The target is ferritin, with this sequence: MTAPRFADQLNEQIGHELAAHHQYLACAVHYDDLTMPQMARFFFRQALEERDHAMMMVQYLLDTGCPVRIPGTQEPVNGFDSLIAPVELALAQEKQVTEQIYALLRTAREESDFASEQFMAWFVKEQVEEVATMNDLRAVVARNHDDVDDIEEWVARETAAEGTDATAPPAAGAGA

The starting minibinder has this sequence: SIIDTLIRIVEALLDAVDEAIREVEEEMAEAAAERGTGEGARRGSRLFRRFMRLLLVKRILKRLLKRLEILRAIEEAQ

In silico complex, binder last:
């Protein structure tokens, strides 16, 4: 069942997801320092979601009997020169992760690894939603750069209805 | 012995699970060929969930077999 190029690529992706986790944590801290609690909460939640994505990939490799190699990550950007800079970085990061996810899907197809193709389908759908959300946030921040209360109100409203996704892959350590 | 009997039962269960995994893999290959249809996509999702459940059952059975083999070795050393 194990496709060797897919497994190697997925191990690398664990590192990309953990790096995203670190970067969103840095973004959250930045907005907390600006006394923007809803923006900070949004990015703290995004950080946890990226960590969960990494854990889903770890669990999949364990379940399919593949070696797991946890990559190191580089330091995130910790300082930002404008209110919009963390969101612009986040949007660019989500687009890059999206391309990496598509590359994983292509590798699974090339190797006739149908289980891994199905596994990656969830992440493709997730990335569409994450890019759309981040793009909307960027637009809100751009048009309200002089009134952070309007940004905070939008974020509070937008995140109020979040629920669990029963279709999500199992994550390593879930329920610990 | 009872432990030997349990080992044979677990080995038979592992064989059945491995066959079920091969069958689901074949069905997933068929679903992938039809991925452009809504029915093919839904079938692929259902098959993937079954595949993952079978892998979990296999891991549980392998752990049980290992434990039974250890118990057998202890019994034989007495």
């Amino acid at each position: 069942m194990t496709a060797p190029r897919f497994a190697d690529q997925l191990n690398e992706q664990i590192g990309h997801e953990l790096a995203a986790h670190h970067q969103y944590l840095a973004c959250a801290v930045h907005y907390d320092d600006l006394t923007m609690p809803q923006m900070a909460r949004f990015f703290f939640r995004q950080a946890l979601e990226e960590r969960d994505h990494a854990m889903m990939m770890v669990q999949y490799l364990l379940d399919t009997g593949c070696p797991v190699r946890i990559p190191g990550t580089q330091e995130p950007v910790n300082g930002f020169d404008s209110l919009i800079a963390p969101v612009e970085l986040a949007l660019a990061q989500e687009k890059q992760v999206t391309e990496q996810i598509y590359a994983l899907l292509r590798t699974a197809r090339e190797e006739s690894d149908f289980a891994s193709e199905q596994f990656m389908a969830w992440f493709v759908k997730e990335q569409v939603e994450e890019v759309a959300t981040m793009n909307d946030l960027r637009a809100v921040v751009a048009r309200n750069h002089d009134d952070v209360d309007d940004i905070e109100e939008w974020v509070a409203r937008e995140t109020a209805a979040e629920g669990t996704d029963a279709t999500a892959p199992p994550a390593a350590g879930a329920g610990a | 012995s009872i432990i030997d009997t349990l080992i044979r039962i677990v080995e038979a269960l592992l064989d059945a699970v491995d066959e079920a995994i091969r069958e689901v893999e074949e069905e997933m290959a068929e679903a992938a060929a039809e991925r452009g249809t809504g029915e093919g996509a839904r079938r692929g999702s259902r098959l993937f969930r079954r595949f993952m459940r079978l892998l979990l059952v296999k891991r549980i059975l392998k752990r049980l077999l290992k434990r039974l083999e250890i118990l057998r070795a202890i019994e034989e050393a007495q």

All structures here are predicted, and every verdict on binding is computed from them rather than measured.

Problem: The starting binder has no reliable pose on the target, so no contacts can be assigned to its E25 (first helix), R35 (loop), or A41 and F48 (second helix). What does E25Q/R35Y/A41L/F48N do?

Solution: The modelled interaction gets weaker, and the starting design remains the parent sequence. The variant also lacks a settled pose, so contacts cannot explain the difference.

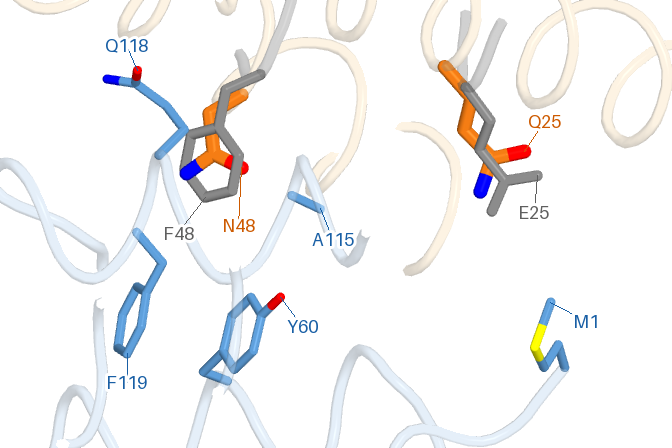
Binder mutations F48N and E25Q are shown with target M1, Y60, A115, Q118 and F119, with old side chains in gray, new ones in orange and target residues in blue. Dashes in these pictures mark polar contacts in a single prediction; a bond that most other predictions lack is treated as absent in the text.

Problem: A32L/G44A/F48V/L55I puts aliphatic side chains at one position in the binder's first helix and three in its second, none with known contacts. How does it fare?

Solution: These mutations are expected to hurt, and they are dropped. There is still no dependable pose from which to read a cause.

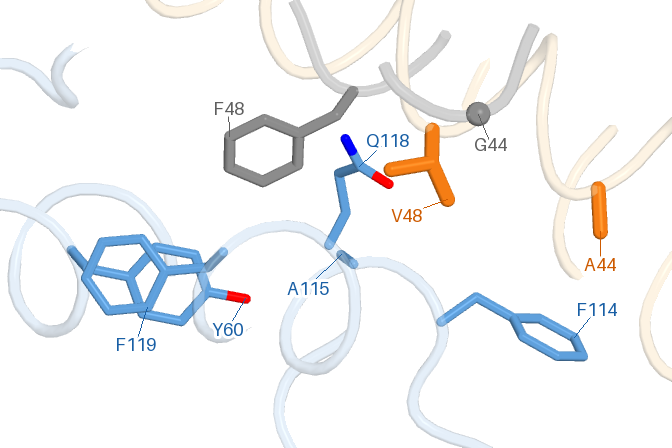
Binder mutations F48V and G44A appear with target Y60, F114, A115, Q118 and F119.

Problem: Binder G44, in the second helix, has no side chain and no assignable contact. What follows from G44I alone?

Solution: The modelled interaction gets stronger, and G44I enters the parent sequence. The binder now takes a defined pose, with I44 resting against target Q118. Isoleucine probably supplies a packing surface that glycine lacks, and replacing a flexible glycine may also steady the helix. The earlier alanine here was smaller and came with three other mutations.

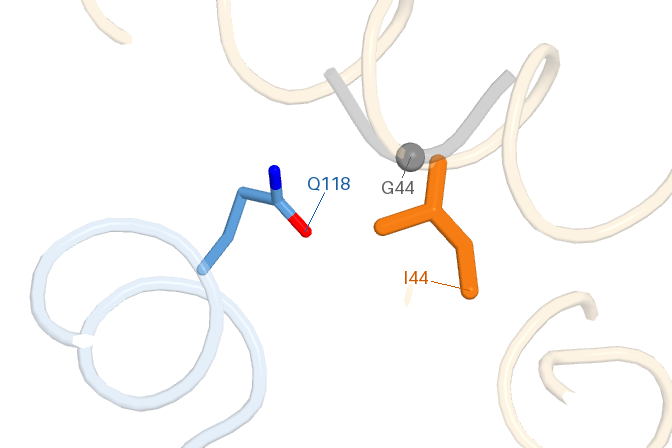
Binder mutation G44I is shown beside target Q118.

Problem: Binder A32, in the first helix, lies against target F114, while S45, in the second, makes no lasting contact. What is the effect of A32Y/S45K?

Solution: The pair is predicted to be advantageous and is kept. Y32 packs against target F114 and E117 and forms a hydrogen bond with Q118, although binder R35 loses its salt bridge to E117. K45 finds no stable partner. Tyrosine is the likelier contributor, since its ring and hydroxyl suit a patch that mixes aromatic and polar groups, but neither mutation is tested alone.

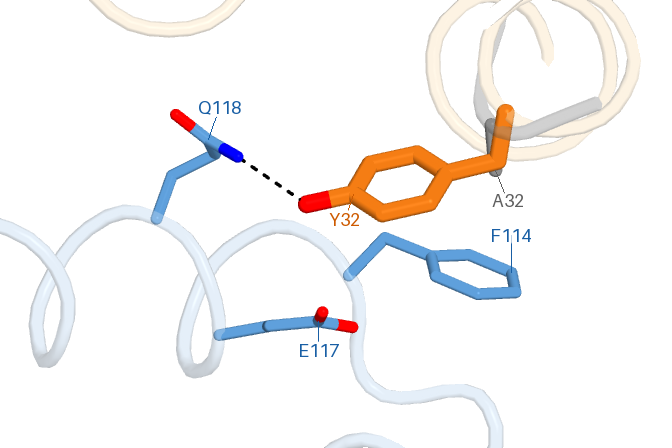
Binder mutation A32Y is shown with target F114, E117 and Q118.

Problem: In the binder's second helix, L55 sits against target D63. What happens with L55F?

Solution: A weaker interaction is predicted, so the parent sequence keeps its leucine. The variant has no trustworthy pose. The larger, stiffer ring may fit poorly in this parent's arrangement, though there are no contacts to confirm that.

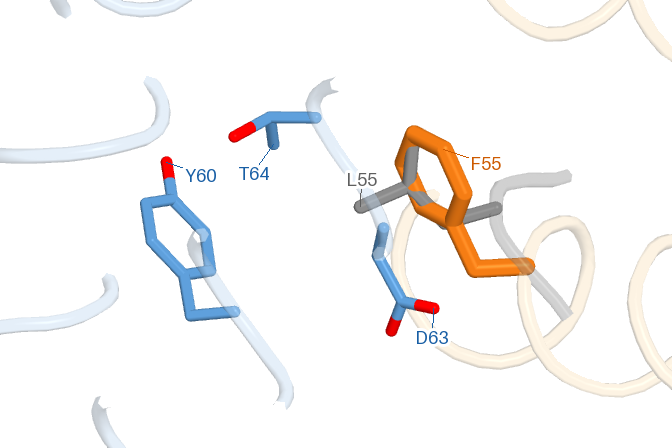
Binder mutation L55F appears with target Y60, D63 and T64.

Problem: In the binder's first helix, E25 hydrogen-bonds to the backbone of target M1, and M28 lies against target A115 and Q118. In its second, F51 contacts target A115, and I74 has no steady partner. How does E25Y/M28G/F51L/I74A compare?

Solution: Together these mutations strengthen the modelled interaction, giving a new parent sequence. Y25 packs against target M1 and F114, G28 only grazes F114, L51 just brushes A115, and A74 makes no lasting contact.

The pose also shifts. Binder Y32 gains packing with target S112, loses packing with E117, and moves its hydrogen bond from Q118 to E117. Target F114 gains binder L47 as a neighbor and loses binder A29. Smaller side chains at binder positions 28 and 51 may let the helices settle differently around F114, but the four effects cannot be separated.

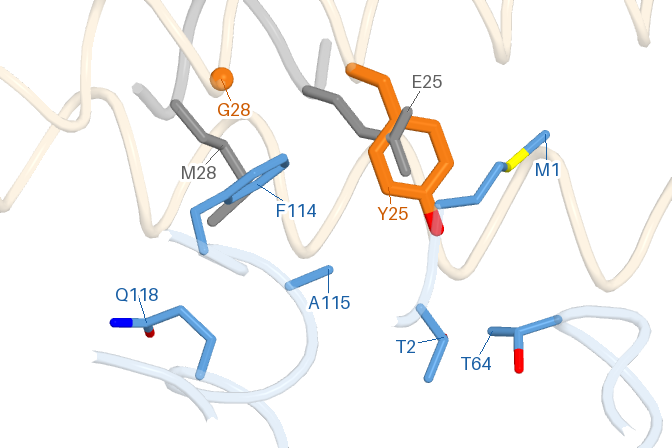
Binder mutations E25Y and M28G are shown with target M1, T2, T64, F114, A115 and Q118.

Problem: Binder D4, in the first helix, has no stable target contact, and L55 still rests on target D63. What does D4S/L55F do in this parent sequence?

Solution: It is expected to help, and both mutations are carried forward. F55 reaches target T64 as well as D63, binder Y32 regains its packing against target E117, and S4 has no regular partner. The same L55F was unfavorable earlier, so the shifted pose may have made room for the ring, although a contribution from D4S cannot be excluded. A mutation rejected in one background can be worth trying in another.

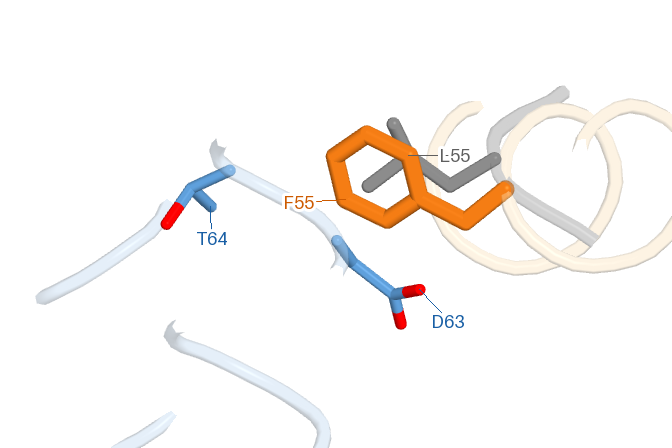
Binder mutation L55F is shown beside target D63 and T64.

Problem: Along the binder's second helix, L47 touches target F114, while R59 lies against target Q59 and forms a salt bridge with target D63. What comes of L47F/R59L?

Solution: The modelled interaction gets much weaker, and the pair is discarded. No reliable pose remains. Leucine cannot pair with the negative charge of target D63, which makes the lost salt bridge a plausible cause. A bulkier ring at binder position 47 could also crowd target F114.

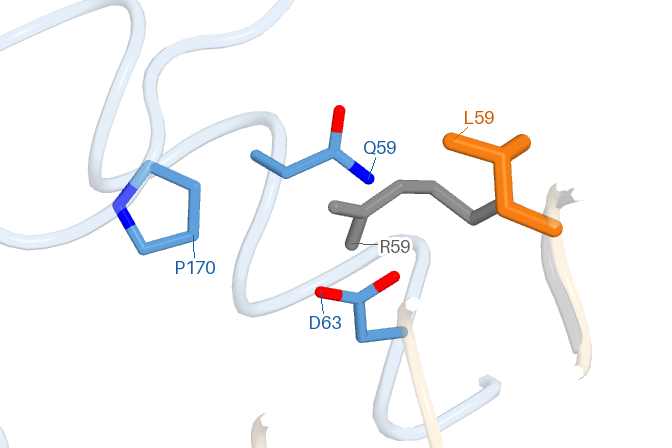
Binder mutation R59L, overlaid on the parent's pose, is shown with target Q59, D63 and P170.

Problem: Binder A16 sits in the first helix without any persistent target contact. Does A16E change the prediction?

Solution: The mutation is predicted to be tolerated, with no real gain, and the parent sequence stands. E16 also finds no partner, which probably explains why the added charge matters so little.

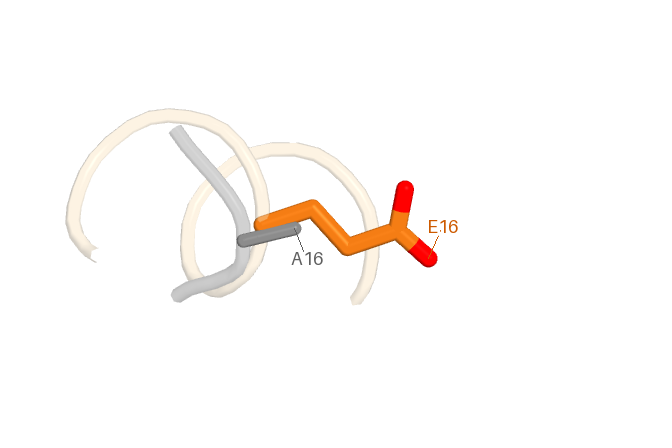
Binder mutation A16E is shown, with no target residue near enough to draw.

Problem: Binder Y25 contacts target F114 and A115, and binder Y32 packs against target S112, F114 and E117, hydrogen-bonding to the last. Binder F48 covers target A115, Q118 and F119, and binder R59 meets target Q59 and pairs with D63. How does Y25F/Y32Q/F48S/R59K fare?

Solution: This set is predicted to be very damaging and is not adopted. The binder no longer holds a defined pose. Y32Q and F48S remove two aromatic rings from the interface, which probably costs considerable packing. Y25F and R59K are chemically milder, but they may share the blame.

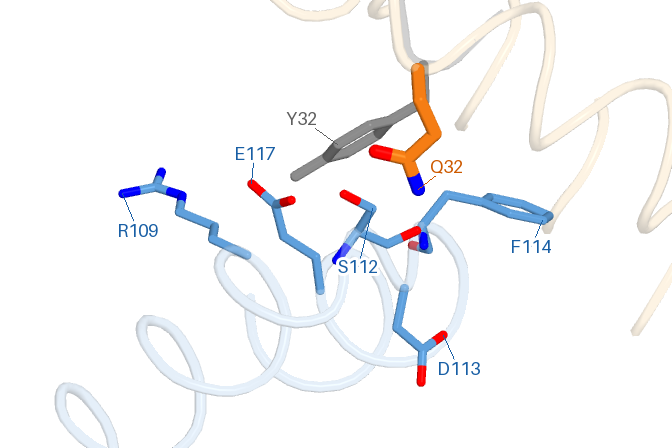
Binder mutation Y32Q, overlaid on the parent's pose, appears with target R109, S112, D113, F114 and E117.

Problem: Binder A41, in the second helix, makes no steady contact with ferritin. What does A41G do?

Solution: The modelled interaction stays about the same, and alanine is retained. G41 has no lasting contact either, so the lost methyl group seems to matter little to the interface.

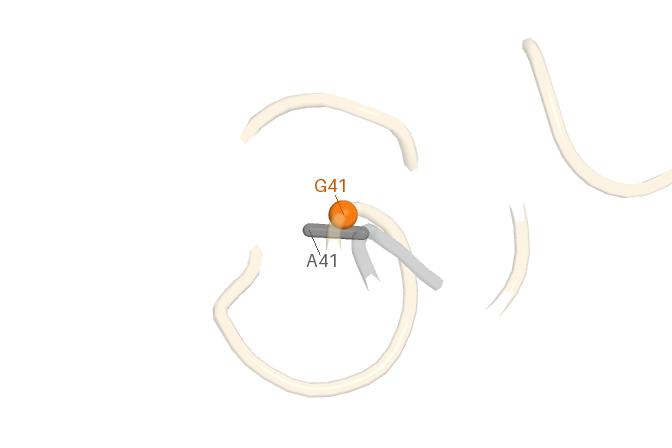
Binder mutation A41G is shown, with no target residue in drawing range.

Problem: Binder Y32 lies against target S112, F114 and E117 and hydrogen-bonds to E117. Binder K45 only brushes target Q118, while binder R35 (loop) and R67 (second helix) have no stable partners. What is the effect of Y32E/R35A/K45R/R67F?

Solution: The combination is expected to hurt badly, leaving the parent sequence unchanged. E32 still touches target F114, but it places a negative charge close to target E117, where tyrosine offered a hydrogen bond. R45 skims Q118 as lysine did, and A35 and F67 make no steady contact. Binder M52 gains packing against target Y60, while binder R59 loses its packing against target Q59. Charge repulsion and the missing ring at position 32 are the likeliest causes, though Y32E is not tested alone.

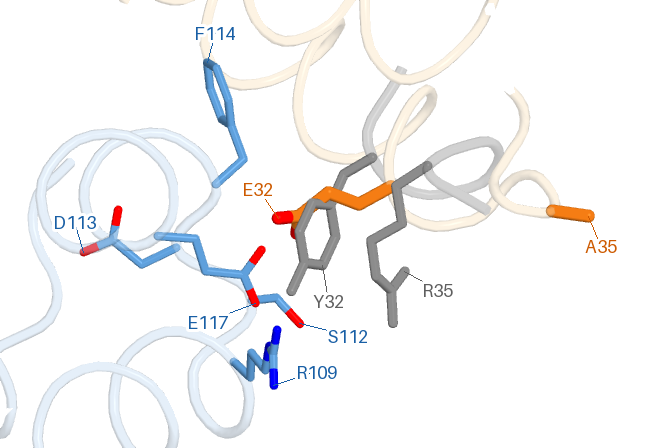
Binder mutations Y32E and R35A are shown with target R109, S112, D113, F114 and E117.

Problem: Binder L71 lies late in the second helix and has no regular target contact. What happens with L71Q?

Solution: Little changes in the predicted interaction, and the mutation is not taken up. Q71 likewise has no steady partner. Binder Y32 loses its packing against target E117, apparently at little cost.

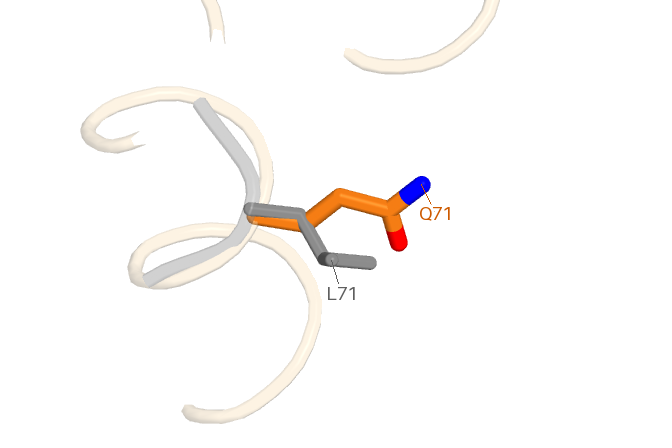
Binder mutation L71Q is shown, with no target residue close enough to include.

Problem: Binder L47 rests against target F114. How does the smaller, polar side chain of L47S compare?

Solution: Serine is predicted to be tolerated but offers no advantage, so leucine stays. S47 still contacts target F114, and binder I44 now reaches that ring too. This neighbor may make up for the lost bulk, which suggests that position 47 does not need a large side chain.

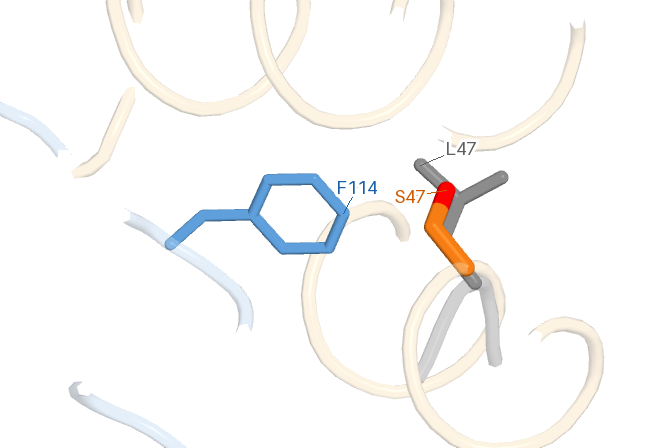
Binder mutation L47S is shown beside target F114.

Problem: Binder A33 follows Y32 in the first helix and has no lasting target contact. What does A33K do?

Solution: The modelled interaction gets stronger, and A33K joins the parent sequence. K33 has no steady partner, so the contacts do not explain the gain.

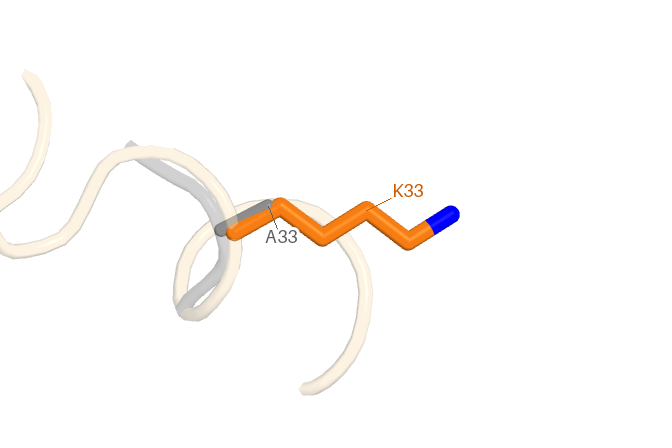
Binder mutation A33K is shown, with no target residue near enough to appear.

The best design overall carries D4S/E25Y/M28G/Y32/A33K/G44I/S45K/F51L/L55F/I74A, where Y32 comes from A32Y. It has a confidently predicted interface and a far stronger modelled interaction than the starting binder.

Its sequence is: SIISTLIRIVEALLDAVDEAIREVYEEGAEAYKERGTGEGARRIKRLFRRLMRLFLVKRILKRLLKRLEILRAAEEAQ

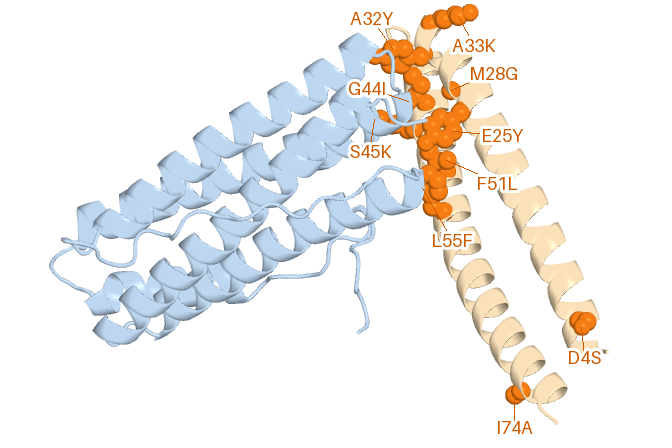
The whole final complex is shown with ferritin in pale blue, the binder in pale orange, and side chains that differ from the start as orange spheres.

The predictions favor a binder that covers the target's stretch from S112 to F119 with aromatic and aliphatic side chains. On the binder's first helix, that means tyrosine at 25, against target M1 and F114, and tyrosine at 32, against target S112 and F114 with a hydrogen bond to E117. On the second, it means isoleucine at 44, against target Q118, and phenylalanine at 48, across target A115, Q118 and F119. Binder position 47 also meets F114 and accepts either leucine or serine.

At a second patch, the predictions favor arginine at binder position 59, lying against target Q59 and forming a salt bridge with D63. Phenylalanine at 55 covers target D63 and T64, but is favored only in the later background, which includes smaller residues at binder positions 28 and 51.

The changes to avoid, each inferred from rounds with several mutations, are a negative charge at binder position 32 near target E117, loss of the rings at 32 and 48, and replacement of the arginine that pairs with target D63.